Q: What is the target, and where is the site?

A: It is bacterial uS9, a protein of the small ribosomal subunit. The site spans helices and neighbouring loops.

Q: Here is the target: MAVQYYEGIGRRKCATARVRILSGSGNFIVNDKNLGDYFTRFGDQETILAPFDATGETRSQYDVSVLVNGGGVTGQTDAVQLGLARAFVKMNSDYISVLRKAKLVTRDPRVKERKKPGLKRARKAPTYTKR

And the starting antibody Fv: VH: EVQLQQSGPELVKPGASVKMSCKASGYTFTTYRMHWVKQKPGQGLEWIGYIKPLNDDIKYNEKFKGKATLTSDKSSSTAYMELSSLTSEDSAVYYCARYGLNDYWGQGTLVTVSA VL: DIVMTQSPATLSVTPGDRVSLSCRASQSIKDFLHWYRQKSHESPRLLIKYASLLASGIPSRFSGSGSGSDFTLSINSVEPEDVGVYYCQNDKKTPYTFGSGTKLEIK

Predicted structure:
Amino acid sequence: MAVQYYEGIGRRKCATARVRILSGSGNFIVNDKNLGDYFTRFGDQETILAPFDATGETRSQYDVSVLVNGGGVTGQTDAVQLGLARAFVKMNSDYISVLRKAKLVTRDPRVKERKKPGLKRARKAPTYTKR
Amino acid sequence: EVQLQQSGPELVKPGASVKMSCKASGYTFTTYRMHWVKQKPGQGLEWIGYIKPLNDDIKYNEKFKGKATLTSDKSSSTAYMELSSLTSEDSAVYYCARYGLNDYWGQGTLVTVSA
Amino acid sequence: DIVMTQSPATLSVTPGDRVSLSCRASQSIKDFLHWYRQKSHESPRLLIKYASLLASGIPSRFSGSGSGSDFTLSINSVEPEDVGVYYCQNDKKTPYTFGSGTKLEIK
């Protein structure tokens, strides 16, 4: 059985984070380390976990994997937060409004593709494949 | 600032029902779970259940199924709990709480069941 | 149901003491453990989220440790305002059970 996941990409300053969410048991892995082992500064984990808080999703029902590089620690925490928020929007589009109100998600500035003429209202681009 | 304002104390007779309210302000009501917690006088805390108004996701502690009914009204940002078939065991303070990285708790609603 | 066992039931201390409160879960709950303090006639207040994350506005003398089934709340220098009942809560799966509490008193 293939495991379905939702992926969000977050960029802040020089940091880039690829965040993947799937049904699970509460594991949160960043660059092969537990969240608290990778981000150790006061407030870092709260910043990263804010999308769970804003959507009301229960952390213990999901596994999260993060690959993050570049930037400093503050840039990386912000990139991971944005990636996680974007993954939640792909998982459930009803979350986009609450995440925007909480200022946890913005439009992806790298999306240059527009709706093609003649299409019905388009959904967001496919999760991790570019077209 | 997040605030949870609960309805006032209730004095009720055994066998009756009571419906209490928890009015939320200062955050997006619909996406957060609202939890309900019981505390009998001088005793510990007991989790009753939660409701997430966005999609009507409701979970009960099995002990309270049939006793408590959780509902919400999105337009007024108010969560409700109704307790049915009241007995003296239901006499307690009942809290609503919005859990998250920071918790917010209501002030509690005292229910006294007296013959 | 996950049973949360707290010890001791009552802890009497002198201001300035370092104290540790124990919470044990009947099965592994990873880091899905939260600590609350309830002062007399008040609502509970979150101290520690996910075993070790200090909640906003909580003094740094509070800290939490542990994972799996054994958890500790530490206060490195008790102040008179810390009097109250301390509860741990499982957040791993429903029902989100509380421990029976530890009452902290000043001698």

What evidence do we have on binding?

A: Every structure and outcome here is a prediction, with no measured affinity behind it. Residues are numbered sequentially along each chain, and the binder's are marked VH or VL.

Q: What does VH p.Gly100Ser do in CDR-H3?

A: Predicted affinity is about the same. Serine adds packing and a hydrogen bond to target Asp53, but VH Arg98 loses its salt bridge to that residue, so the effects may cancel. Glycine stays.

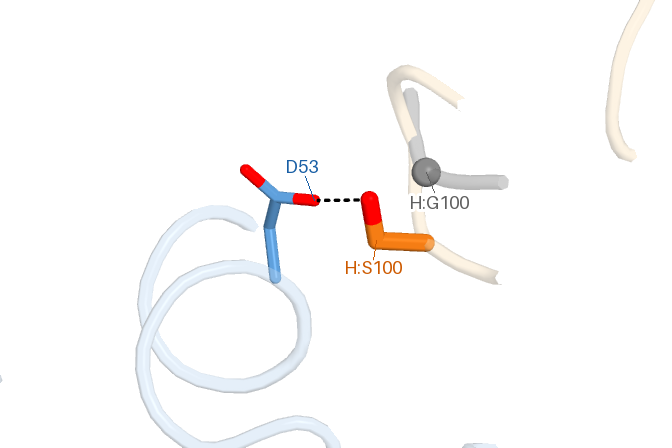
VH p.Gly100Ser beside target Asp53, with the old residue gray, the new orange and the target blue. The close-ups each come from a single predicted structure, whose polar contacts are dashed; only those that persist from model to model count as bonds in the text.

Q: And VH p.Arg33Ile, in CDR-H1?

A: This is expected to be a far weaker binder, so it is dropped. Arginine hydrogen-bonds to target Thr58 and the Gly56 backbone, which isoleucine's side chain cannot do. That loss is a plausible cause, though the variant cannot be placed reliably on the target.

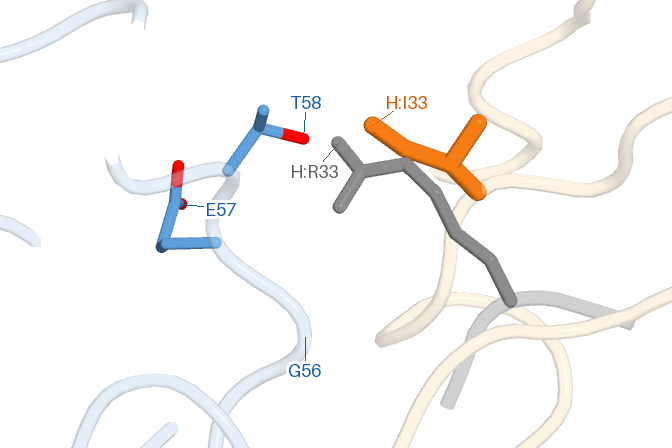
VH p.Arg33Ile with target Gly56, Glu57 and Thr58.

Q: What about VH p.Tyr32Glu/p.Leu101Ile, in CDR-H1 and CDR-H3?

A: The predicted effect is negative, and neither is kept. Glutamate gives up tyrosine's packing and its hydrogen bond to the target Asp53 backbone. Isoleucine retains a backbone bond to Asp53, but its packing shifts from target Leu49 to Ala50 and Asp53. The VH Arg98 salt bridge disappears, while VL Lys49 gains one with target Glu46. Neither edit can be blamed alone.

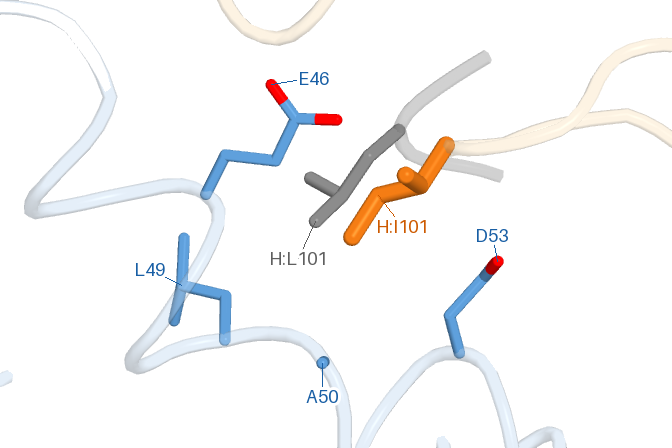
VH p.Leu101Ile among target Glu46, Leu49, Ala50 and Asp53.

Q: How does VL p.Asp91Arg fare in CDR-L3?

A: By the model, it is about as likely to bind. Both residues only graze target Ser60, perhaps explaining why reversing the charge matters little. Aspartate remains.

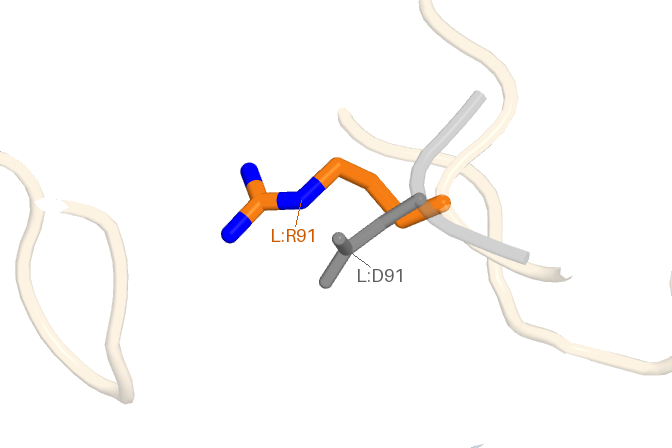
VL p.Asp91Arg, with no target residue near enough to draw.

Q: What follows from VH p.Lys52Arg, in CDR-H2?

A: Predicted affinity is higher, making this the best design so far. Arginine keeps lysine's hydrogen bond to target Tyr95, adding a salt bridge with Glu57 and a bond to the Thr55 backbone. Its broad guanidinium group probably serves several partners at once. Elsewhere, VL Lys92 gains a bond to the target Ser25 backbone.

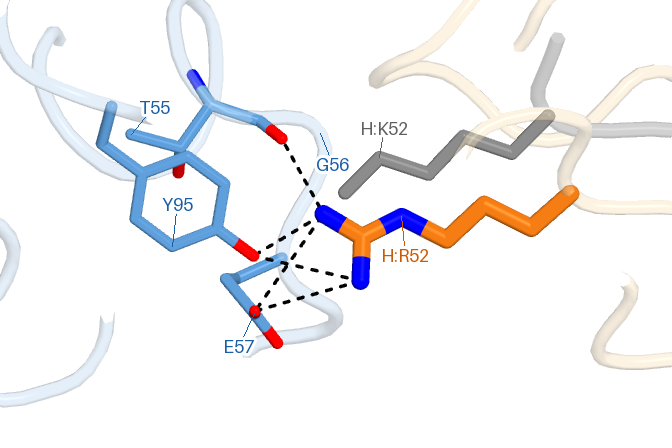
VH p.Lys52Arg with target Thr55, Gly56, Glu57 and Tyr95.

Q: And VH p.Leu101Phe/VL p.Lys92Trp, in the two CDR3 loops?

A: The pair is predicted to destabilize the complex and is discarded. Phenylalanine still rests against target Leu49 and Asp53 but lacks leucine's backbone bond to Asp53. Tryptophan trades the bond to target Ser25 for packing against Ser25 and Ser60, and VL Asp91 loses its backbone bond to Ser60. Bulk may disturb these polar contacts, though the edits' effects cannot be separated.

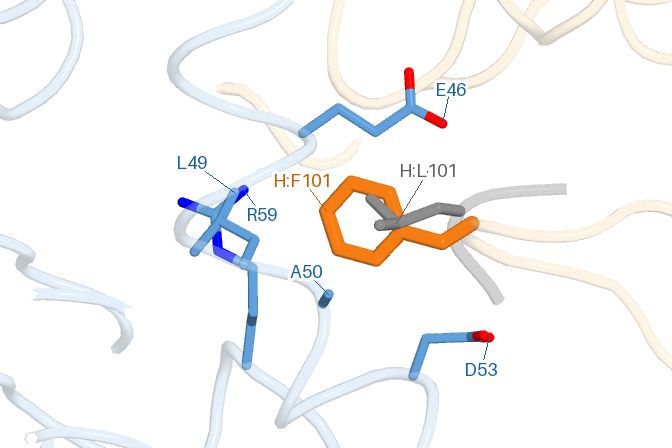
VH p.Leu101Phe with target Glu46, Leu49, Ala50, Asp53 and Arg59.

Q: What does VL p.Leu53Val do in CDR-L2?

A: It lowers predicted affinity, so leucine stays. Valine keeps the contact with target Gln45 and adds Glu46, and more packing appears elsewhere. The contacts do not explain this outcome.

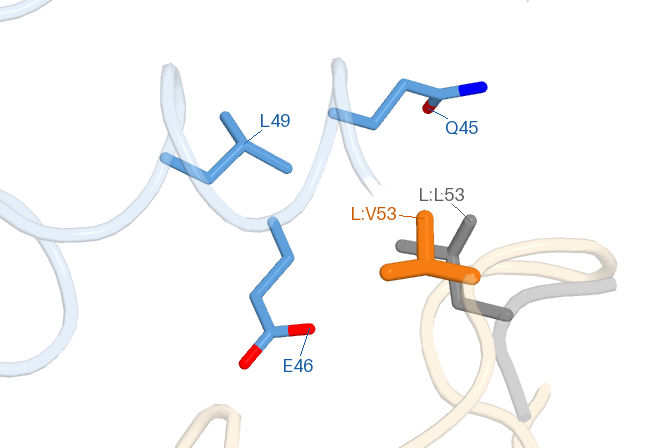
VL p.Leu53Val near target Gln45, Glu46 and Leu49.

Q: How about VL p.Asp31Tyr, in CDR-L1?

A: The model makes it far less likely to bind, and it is set aside. Aspartate forms a salt bridge with target Arg59, whereas tyrosine finds no lasting contact. Losing that charge pair is the likely cost.

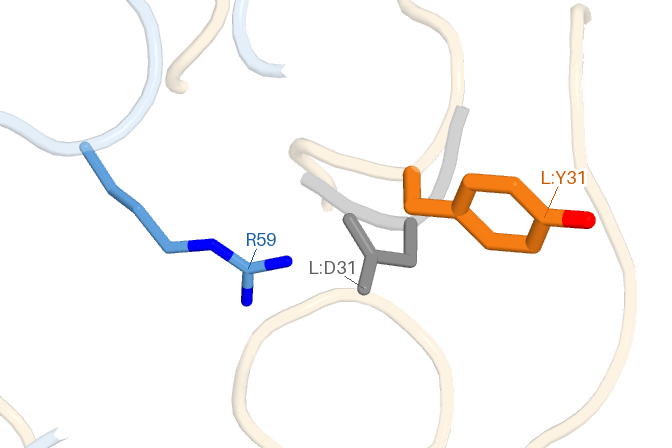
VL p.Asp31Tyr with target Arg59.

Q: What of VH p.Thr31Val/VL p.Lys30Gln, in the two CDR1 loops?

A: This is expected to be a stronger binder, and both edits join the best design so far. Threonine lies against target Tyr95, while the similarly sized but nonpolar valine meets Thr55. Glutamine gives up lysine's hydrogen bonds to target Ser25 and Asn27, and VL Lys92 gains a backbone bond to target Ser60. The new contacts may outweigh the lost ones, but the trial isolates neither edit.

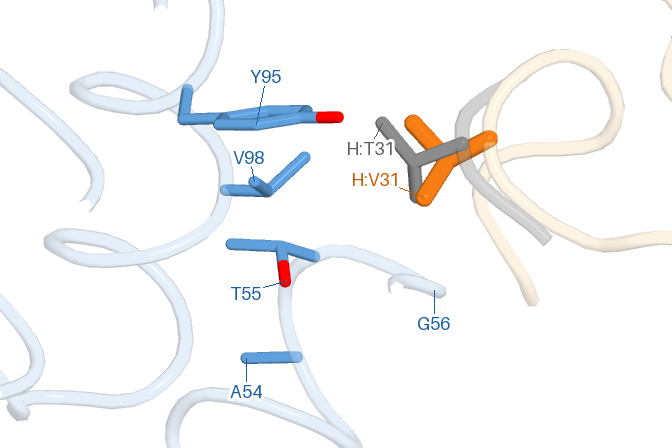
VH p.Thr31Val among target Ala54, Thr55, Gly56, Tyr95 and Val98.

Q: And VL p.Tyr50Ile, in CDR-L2?

A: The predicted effect is strongly negative, so tyrosine is retained. It lies against target Leu49 and Arg59, which isoleucine hardly reaches. A broad, flat ring probably covers them better than a short, branched chain.

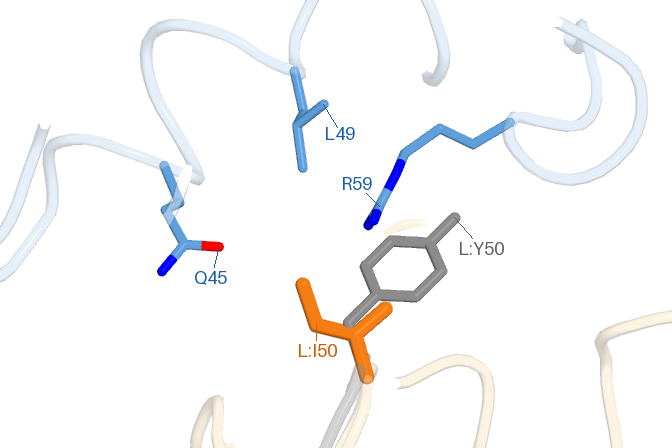
VL p.Tyr50Ile with target Gln45, Leu49 and Arg59.

Q: What happens with VH p.Tyr32His, in CDR-H1?

A: It is predicted to stabilize the complex and is carried forward. Tyrosine contacts target Asp53 and Gly56 and bonds to the Asp53 backbone, while histidine only brushes this stretch. Neighbouring VH Val31, however, gains packing against target Val98. The smaller ring may let the loop settle, though the contacts explain the gain only partly.

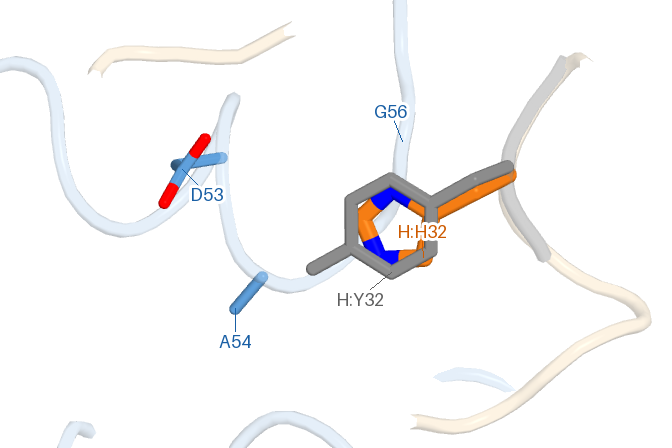
VH p.Tyr32His beside target Asp53, Ala54 and Gly56.

Q: How does VL p.Leu54Asn fare in CDR-L2?

A: The predicted effect is neutral, and leucine stays. Either residue only skims target Glu46, so there seems little to gain or lose.

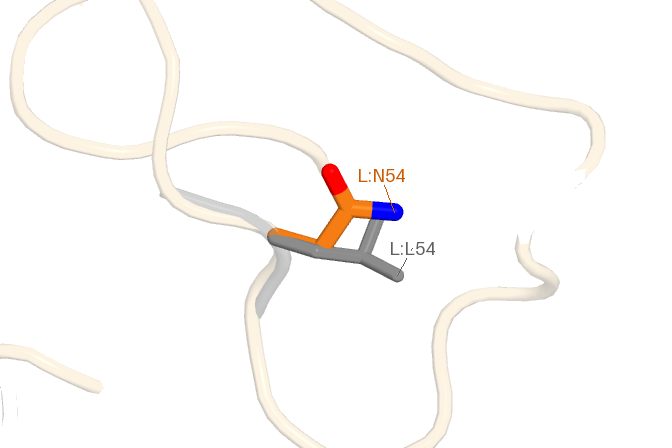
VL p.Leu54Asn, with no target residue close enough to show.

Q: And VH p.Thr28Ile, in CDR-H1?

A: Predicted affinity hardly moves, so the edit is not adopted. Both side chains sit against target Val98, and the extra hydrophobic bulk apparently adds little.

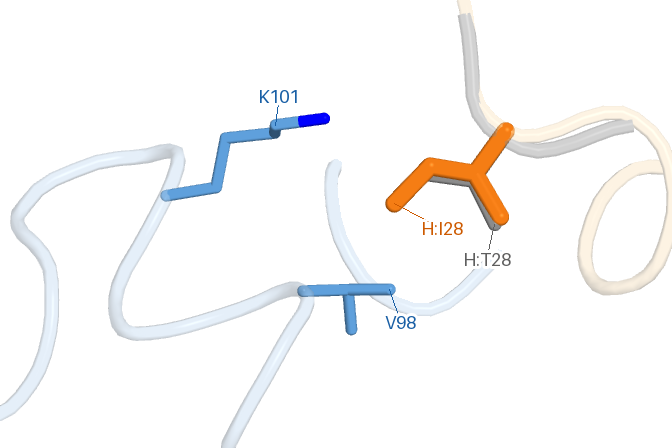
VH p.Thr28Ile near target Val98 and Lys101.

Q: What about VL p.Gln30Gly, in CDR-L1?

A: It is expected to bind about equally well, and glutamine remains. Glutamine has only glancing contact with target Ser25 through Asn27, and glycine has none that persists, suggesting this side chain contributes little.

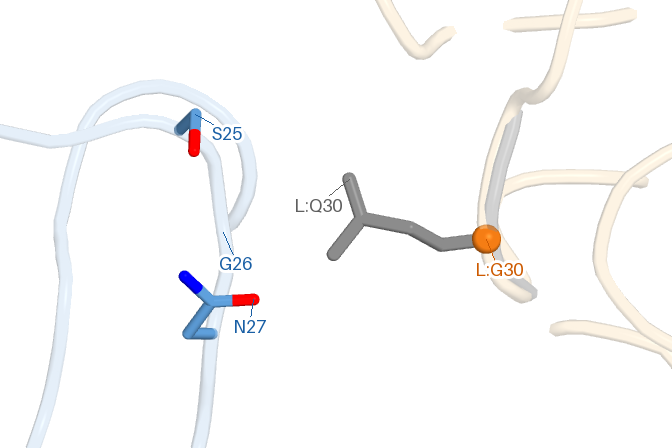
VL p.Gln30Gly with target Ser25, Gly26 and Asn27.

Q: Which design is best overall?

A: The one carrying VH p.Thr31Val/p.Tyr32His/p.Lys52Arg and VL p.Lys30Gln. It is expected to be a far stronger binder than the start, and its interface is modelled with confidence.

Its sequence is: VH: EVQLQQSGPELVKPGASVKMSCKASGYTFTVHRMHWVKQKPGQGLEWIGYIRPLNDDIKYNEKFKGKATLTSDKSSSTAYMELSSLTSEDSAVYYCARYGLNDYWGQGTLVTVSA VL: DIVMTQSPATLSVTPGDRVSLSCRASQSIQDFLHWYRQKSHESPRLLIKYASLLASGIPSRFSGSGSGSDFTLSINSVEPEDVGVYYCQNDKKTPYTFGSGTKLEIK

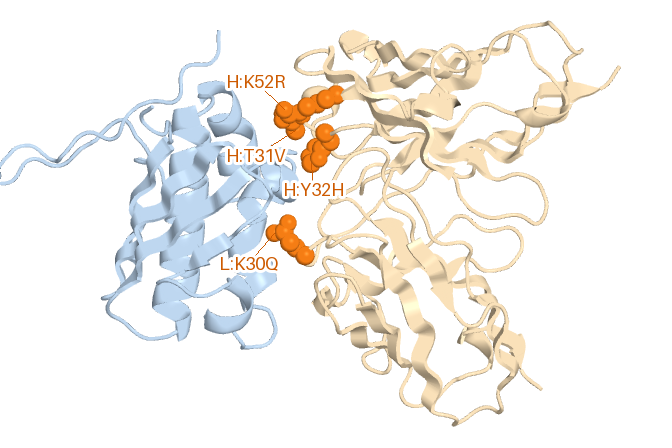
The whole final complex, with the target pale blue, the binder pale orange and side chains that differ from the start as orange spheres.

Q: So what does this target want from a binder?

A: The predictions favor arginines at VH 33 and VH 52 to bond with the target's Thr55 to Thr58 stretch. Around target Arg59, they favor aspartate at VL 31 for its charge and tyrosine at VL 50 for packing that also covers Leu49. Leucine is preferred to valine at VL 53, and histidine to tyrosine at VH 32. Valine at VH 31, glutamine at VL 30, leucine at VH 101 and lysine at VL 92 have support only from paired edits.

Above all, they argue against replacing VH Arg33 or VL Asp31 with hydrophobic bulk, or removing the VL Tyr50 ring. The edits tried at VH 28, VH 100, VL 54 and VL 91 offer no clear predicted gain.